# Reshaping a minibinder against a bacterial reductase

The starting design is a 64-residue minibinder with three helices, modelled against NADPH-dependent 7-cyano-7-deazaguanine reductase from Azoarcus sp. All structures and binding effects here are computed, not measured.

Target sequence: MNDTQNPLHGAEASPLGKPVAYRDTYAPELLFPIARQLKRDEIGVRADALPFCGEDLWNAYELSWLNPRGKPVVALAEFRVPADTPRLVESKSLKLYLNSFNQSRFDDAAAVRMAIARDLSAAAGGAVGVAVWPLGGQAERRFAAPEGVCIDDLDVAIDTYQPDPTLLSAGDEVVSETLYSHLLKTNCLVTGQPDWGMVAVRYTGPRIDRAGLLRYIVSFREHNEFHEQCVERVFCDITARCRPQRLAVWARYTRRGGLDINPFRASDRDQRADEAMEIRQ

Starting design: MTEEEVVEVLAEYLLKVKPNLYEDLVYFLIKQIAKRLPVDIEDVTKEQLIEAAEEFMKELGVIK

In silico complex, binder last:
């Protein structure tokens, strides 16, 4: 996506040189928070009246530290950042922060969990849930086909690769169903690298036109946006165009740098995403 | 100012405030700040650049 309002069209020469060396000793200052409202303004979401609830679920696959005797511990972790925190954590900064544990001594997994919970909560501006599971325990991850109906086999023509909510429509009959697609792709707003994901829409409301939904999902393909904001945009666009009585939208993004993110937004607090691992995670 | 001078001034400021920023993030922030300038880059002063950068970083919650 070209940024047509950016006055720095040709300034690619940088005095920065090579990036600083990786920090492998504990450095919470590596976390970089981004105000959620920065992008929420673009989709008409008011900070004092969020149209959704939910959370951003991070899975970490490459968490490691040293025990008090200097022996490495490796672990899986989950971070749950509520959607109503004022800030999100930029994903590469999260990776760099987690790398800072690699040569740092901690008494045990509980100490690591507490450090991460404190640091992420401070960065996000609200309580972040953290779980840590050292390998060798009985942590299990379940892979399953997504809930609902996959719409990817629909034979549609694609006319745009920029988000277009006018592609969304619904009929008159009220139904309850879950539709999902593996064809979600955006580009990282910071690095420009592709972000690949599965997106699911569970709703009760006027029957959503599936061909329009698929064309809408594909229209993100050249769009630059944060993972969290992509799901919020999908939620808001479906709300405006299809007017469901109940709606939940979630995505499961392919892991990058040992992290995957799984944003979830819903109209009602009793709704939950399907948290089974997606085949490309 | 030239585009290169703007990049140099903003990069220097950002790394002074937050020394551990990685390169792509610095460029992202510079681009966001540049969109907020009150005048074209040809006419902008160093003082205006720093003021815009400070305002943006406060909005992000990185500085007070």
């Amino acid at each position: 996506m070209n940024d047509t309002q950016n006055p720095l069209h040709g300034a690619e020469a940088s005095p920065l040189g090579k990036p600083v060396a990786y920090r492998d000793t504990y450095a919470p200052e590596l976390l970089f928070p981004i105000a959620r409202q920065l992008k929420r303004d673009e989709i008409g979401v008011r900070a004092d009246a969020l149209p959704f609830c939910g959370e951003d679920l991070w899975n970490a696959y490459e968490l490691s530290w040293l025990n008090p005797r200097g022996k490495p511990v490796v672990a899986l972790a989950e971070f749950r950042v509520p959607a109503d925190t004022p800030r999100l954590v930029e994903s590469k900064s999260l990776k760099l922060y987690l790398n800072s544990f690699n040569q740092s001594r901690f008494d045990d997994a509980a100490a690591v969990r507490m450090a991460i919970a404190r640091d992420l909560s401070a960065a996000a501006g609200g309580a972040v849930g953290v779980a840590v599971w050292p390998l060798g325990g009985q942590a299990e991850r379940r892979f399953a086909a997504p809930e609902g109906v996959c719409i990817d086999d629909l034979d549609v023509a694609i006319d745009t690769y920029q988000p277009d909510p006018t592609l969304l429509s619904a009929g008159d009959e009220v139904v309850s169903e879950t539709l999902y697609s593996h064809l979600l792709k955006t580009n990282c707003l910071v690095t420009g690298q592709p972000d690949w994901g599965m997106v699911a829409v569970r709703y009760t409301g006027p029957r959503i036109d599936r061909a329009g939904l698929l064309r809408y999902i594909v229209s993100f393909r050249e769009h630059n946006e944060f993972h969290e904001q992509c799901v919020e945009r999908v939620f808001c666009d479906i709300t405006a165009r299809c007017r469901p009585q109940r709606l939940a939208v979630w995505a499961r993004y392919t892991r990058r740098g040992g992290l995957d993110i799984n944003p979830f937004r819903a109209s009602d607090r009793d709704q939950r995403a399907d948290e089974a691992m997606e085949i490309r995670q | 100012m030239t585009e290169e001078e703007v990049v140099e001034v903003l990069a220097e400021y950002l790394l002074k405030v937050k020394p551990n920023l990685y390169e792509d993030l610095v460029y992202f922030l510079i681009k966001q700040i540049a969109k907020r300038l009150p005048v074209d880059i040809e006419d902008v002063t160093k003082e205006q650049l720093i003021e815009a950068a400070e305002e943006f970083m406060k909005e992000l919650g990185v500085i007070k």

The binder's second helix and the loop before it form the middle of the interface. Its L21, L25 and L29 gather around target F32, while its Y22, D24, L25 and F28 meet the target loop containing V190. The first helix lies against target L8 and L16, and the third reaches target I34 and L38.

## 1. L15I

Predicted binding is essentially unchanged by L15I, in the first helix. Both side chains touch target L16, suggesting that this contact tolerates either branching pattern. Leucine stays.

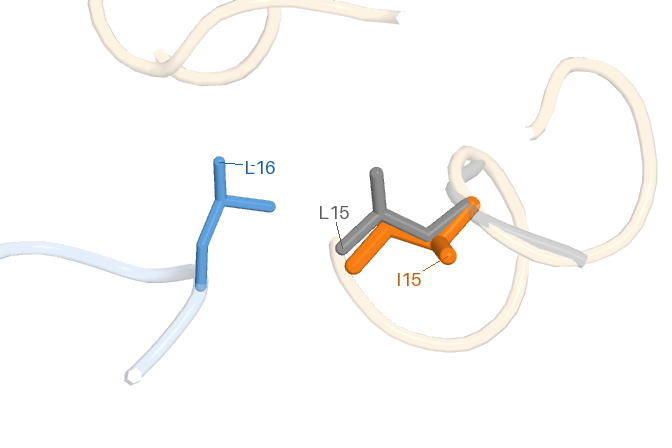
L15I beside target L16, with the old side chain in gray, the new one in orange and the target in blue. Throughout, dashed lines are the polar contacts of just the one model drawn; the description keeps to bonds found in a majority of the models.

## 2. D24T, L25F and K31I

With D24T, L25F and K31I in its second helix, the variant is expected to be a much weaker binder and is dropped. Originally, D24 meets target V190 and T191, L25 bridges target F32 and V190, and K31 touches target N6. The variant cannot be placed reliably on the target, so no new contacts explain the loss.

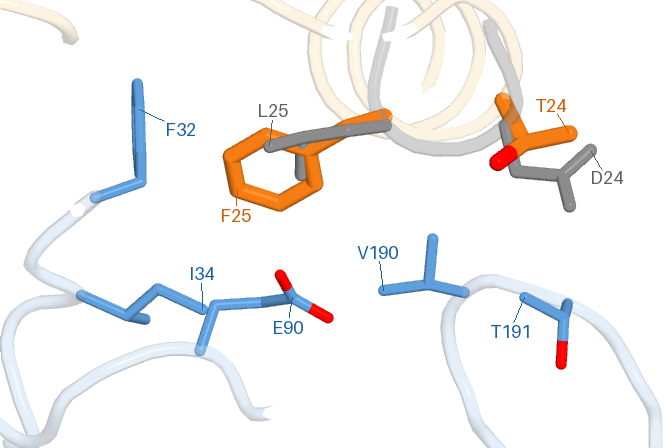
L25F and D24T with target F32, I34, E90, V190 and T191.

## 3. F28L and L29Y

Pairing F28L with L29Y leaves computed binding about level, and neither is kept. The smaller leucine holds on to target L189 and F226 but loses V190. The tyrosine exchanges packing against target F32 for a hydrogen bond to the P33 backbone. Gains and losses may cancel.

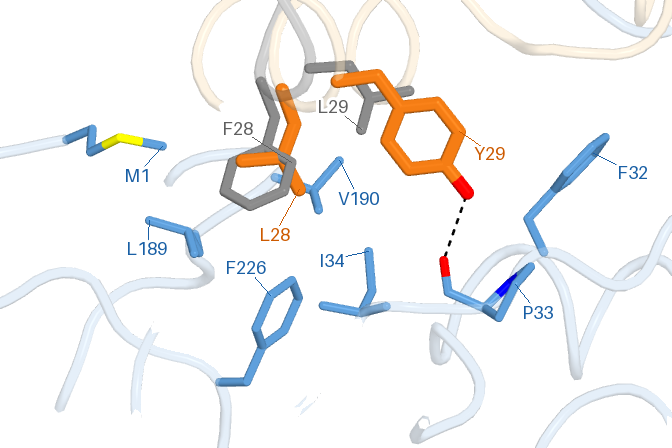
F28L and L29Y among target F32, P33, L189, V190 and F226.

## 4. K18Y and Y22F

The loop substitutions K18Y and Y22F make little difference to predicted binding. Y18 retains lysine's hydrogen bonds to the backbone of target E29 and L31 and adds contact with F32. Lacking a hydroxyl, binder F22 loses the hydrogen bond to target E90 but additionally touches V20, S93 and L96, perhaps in compensation. Neither is adopted.

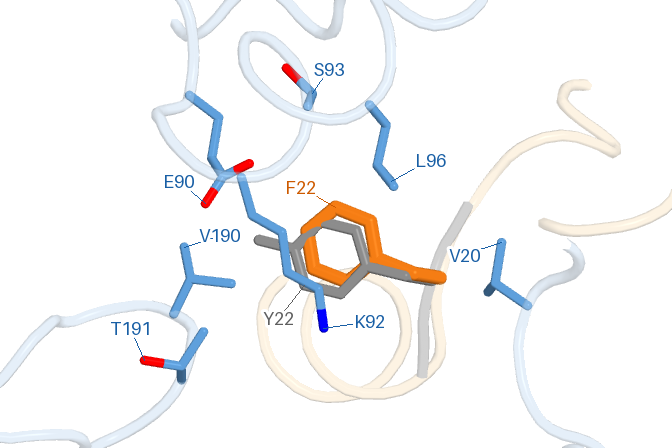
Y22F with target V20, E90, K92, S93, L96 and V190.

## 5. D24W

D24W alone is predicted to weaken binding. Near the start of the second helix, aspartate rests against target V190 and T191, whereas tryptophan keeps only T191. The bulky ring probably fits this loop less well, and aspartate stays.

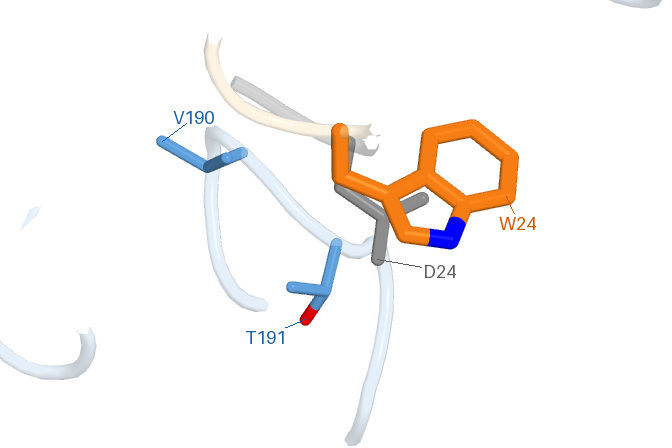
D24W beside target V190 and T191.

## 6. K18Y and K35Y

Together, K18Y and K35Y are neither favored nor disfavored by the calculation. Y18 again adds contact with target F32. In the second helix, Y35 gives up lysine's salt bridge to target D3 and leans on M1 instead. Both lysines remain.

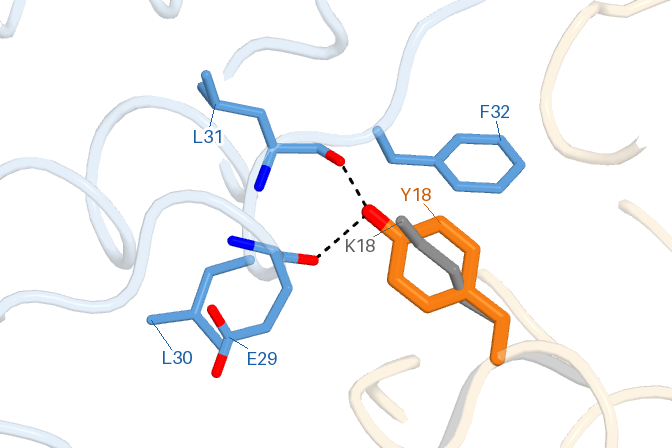
K18Y alongside target E29, L30, L31 and F32.

## 7. V7K and N20Y

Combining V7K and N20Y has no clear effect on computed binding. The longer lysine reaches from the first helix to target L8, which valine only grazes. In the loop, tyrosine keeps asparagine's contact with target L30 and adds E29. Despite the extra contact, the starting design is still the best design so far.

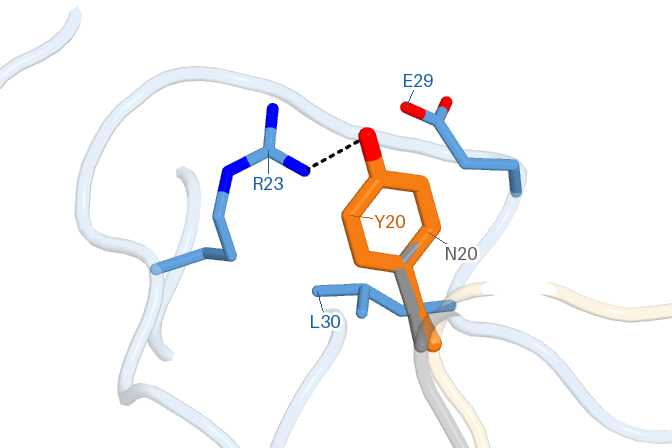
N20Y near target R23, E29 and L30.

## 8. L25V

With L25V, computed binding goes down, so leucine is retained. Leucine spans target F32 and V190, but the shorter valine reaches only F32. Binder Y22 also loses target V190, and binder L60 loses target F32. Position 25 seems to need enough reach to tie these hydrophobic patches together.

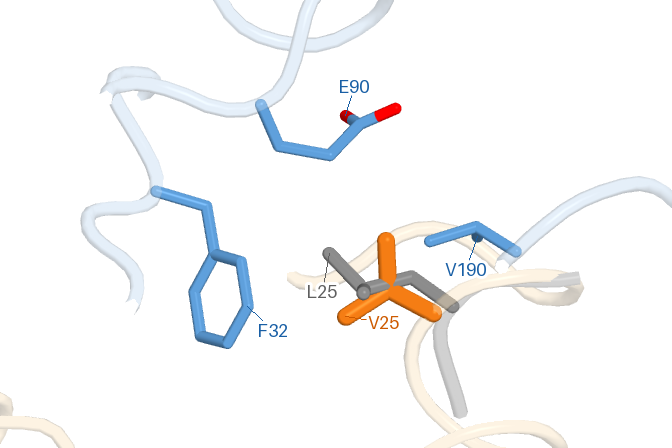
L25V with target F32, E90 and V190.

## 9. Y27W

Y27W, in the second helix, is predicted to strengthen binding. Tyrosine merely brushes the target around A11 to L16, while the larger tryptophan settles against target A11 and P15. Binder E23 and V26 also gain contact with that proline. Aromatic rings often pack well on proline, which may explain the gain. W27 is carried forward.

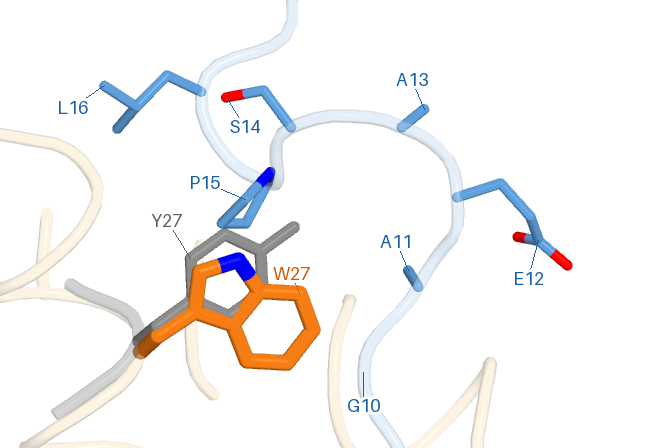
Y27W beside the target stretch from G10 to L16.

## 10. Y22E and D24T

Adding Y22E and D24T sharply reduces predicted binding, and both are discarded. Glutamate forms a salt bridge with target K92 but loses tyrosine's hydrogen bond to E90 and its packing against E90, L96 and V190. Threonine hardly reaches target T191, which aspartate contacts. Lost packing and a negative charge near target E90 are plausible causes, though the two substitutions' effects cannot be separated.

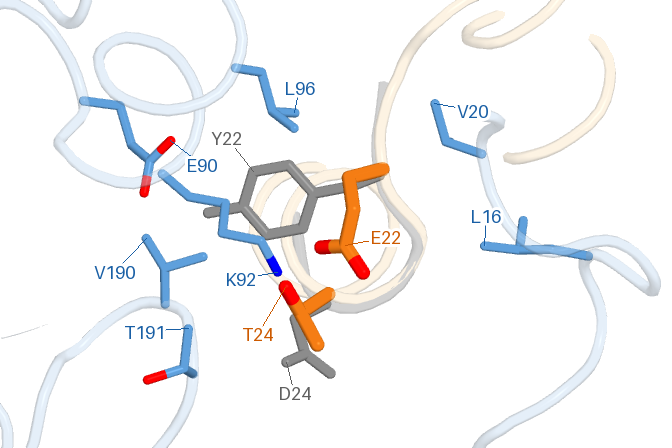
Y22E and D24T with target V20, E90, K92, L96, V190 and T191.

## 11. N20Y and L60N

When N20Y is paired with L60N, predicted binding is greatly improved. Y20 keeps target L30 and now lies against R23, hydrogen bonding to it as well. In the third helix, N60 lets go of target F32, retains I34 and hydrogen bonds to the A35 backbone, which leucine bonded through its own backbone.

N20Y brought no gain in variant 7, with a different partner and background, so neither substitution can take sole credit. Both join W27 in the best design so far.

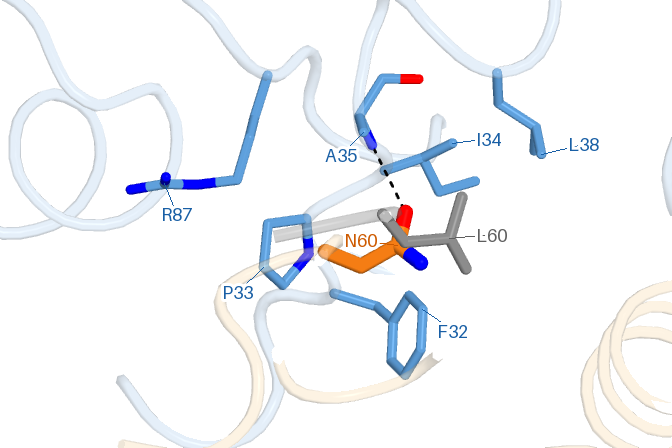
L60N near target F32, P33, I34 and A35.

## 12. F28W, I41L and E59Y

The combination of F28W, I41L and E59Y is favored by the calculation. W28 keeps phenylalanine's contacts with target L189, V190 and F226 and extends to I34 and L38. In the third helix, where glutamate scarcely meets target A35, Y59 covers target A35 and L38 and hydrogen bonds to the latter's backbone.

Binder L41, in a loop, loses isoleucine's contact with target P7, and binder K35 loses its salt bridge. Broader aromatic packing may outweigh these losses. All three substitutions are kept.

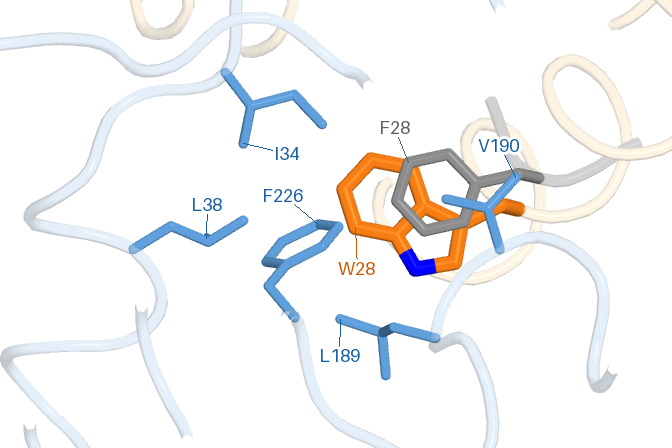
F28W among target I34, L38, L189, V190 and F226.

## 13. K18Y, Y20N and L25I

A variant carrying K18Y, Y20N and L25I is expected to be a far weaker binder and is set aside. N20 still hydrogen bonds to target R23 but no longer packs against it. Y18 adds packing with target E29 and F32, and I25 keeps target F32 and V190 while adding E90. The contacts do not readily explain so large a drop.

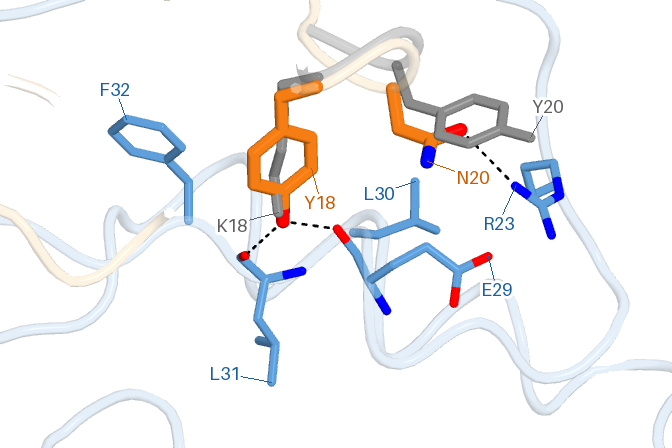
Y20N and K18Y with target R23 and E29 through F32.

## 14. Y20M

Y20M leaves predicted binding roughly where it was. Methionine gives up target R23 but keeps L30 and gains V20, suggesting that hydrophobic packing can stand in for the hydrogen-bonded ring. Tyrosine stays.

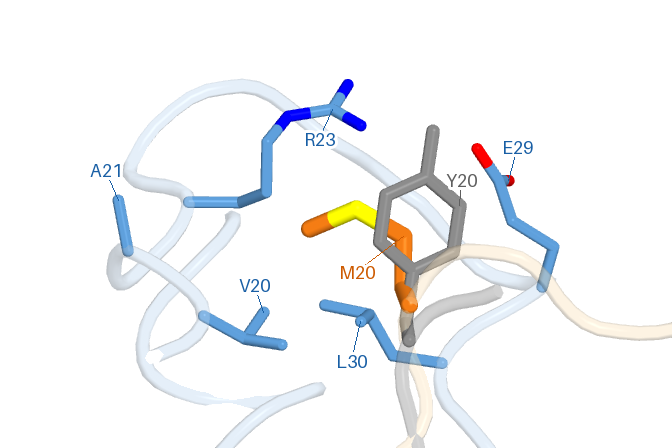
Y20M near target V20, R23 and L30.

## 15. A11G

After A11G, in the first helix, computed binding holds about steady. Removing the methyl group nearly erases this position's contact with target P15, which therefore appears to contribute little. Alanine is retained.

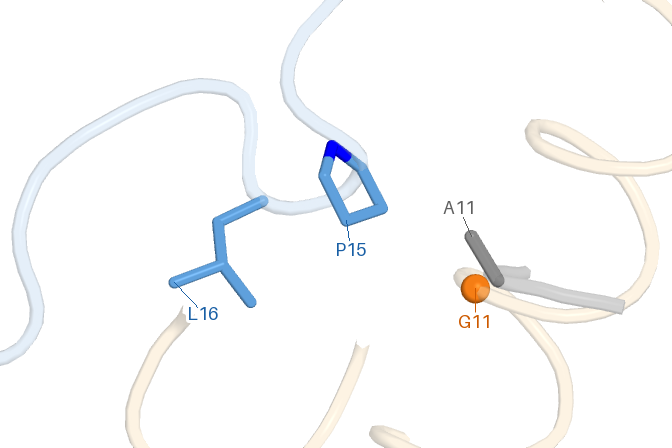
A11G beside target P15 and L16.

## What this target wants from a binder

The best design overall is variant 12, which carries N20Y, Y27W, F28W, I41L, E59Y and L60N. Its interface is modelled with confidence, and it is expected to be a much stronger binder than the start.

Final design: MTEEEVVEVLAEYLLKVKPYLYEDLVWWLIKQIAKRLPVDLEDVTKEQLIEAAEEFMKYNGVIK

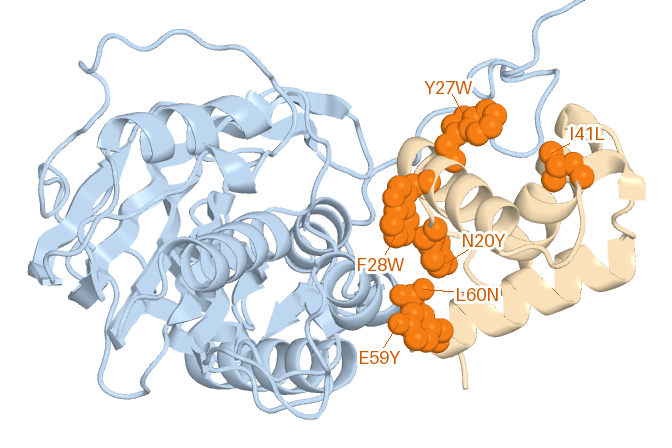
The final complex, with the target in pale blue, the binder in pale orange and side chains that differ from the start as orange spheres.

The predictions favor a hydrophobic center, with binder L21, L25 and L29 around target F32 and the leucine at 25 also reaching target V190. Beside it, they favor an aromatic ring at binder position 22, against target E90 and K92, and keeping aspartate at 24.

Around that center, they favor tryptophan at 27, although its packing near target P15 is not among the final model's steady contacts. Tyrosine or methionine suits position 20, against target L30. Binder W28, Y59 and N60, favored only within combinations, supply packing and backbone hydrogen bonds along target I34 to L38.

The calculation disfavors shortening position 25 to valine or putting tryptophan at 24. Combinations containing Y22E, D24T, L25F or L25I fare much worse, though individual blame is uncertain. Extra contact alone is not enough: K18Y reaches target F32 every time, yet never appears in a variant with improved predicted binding.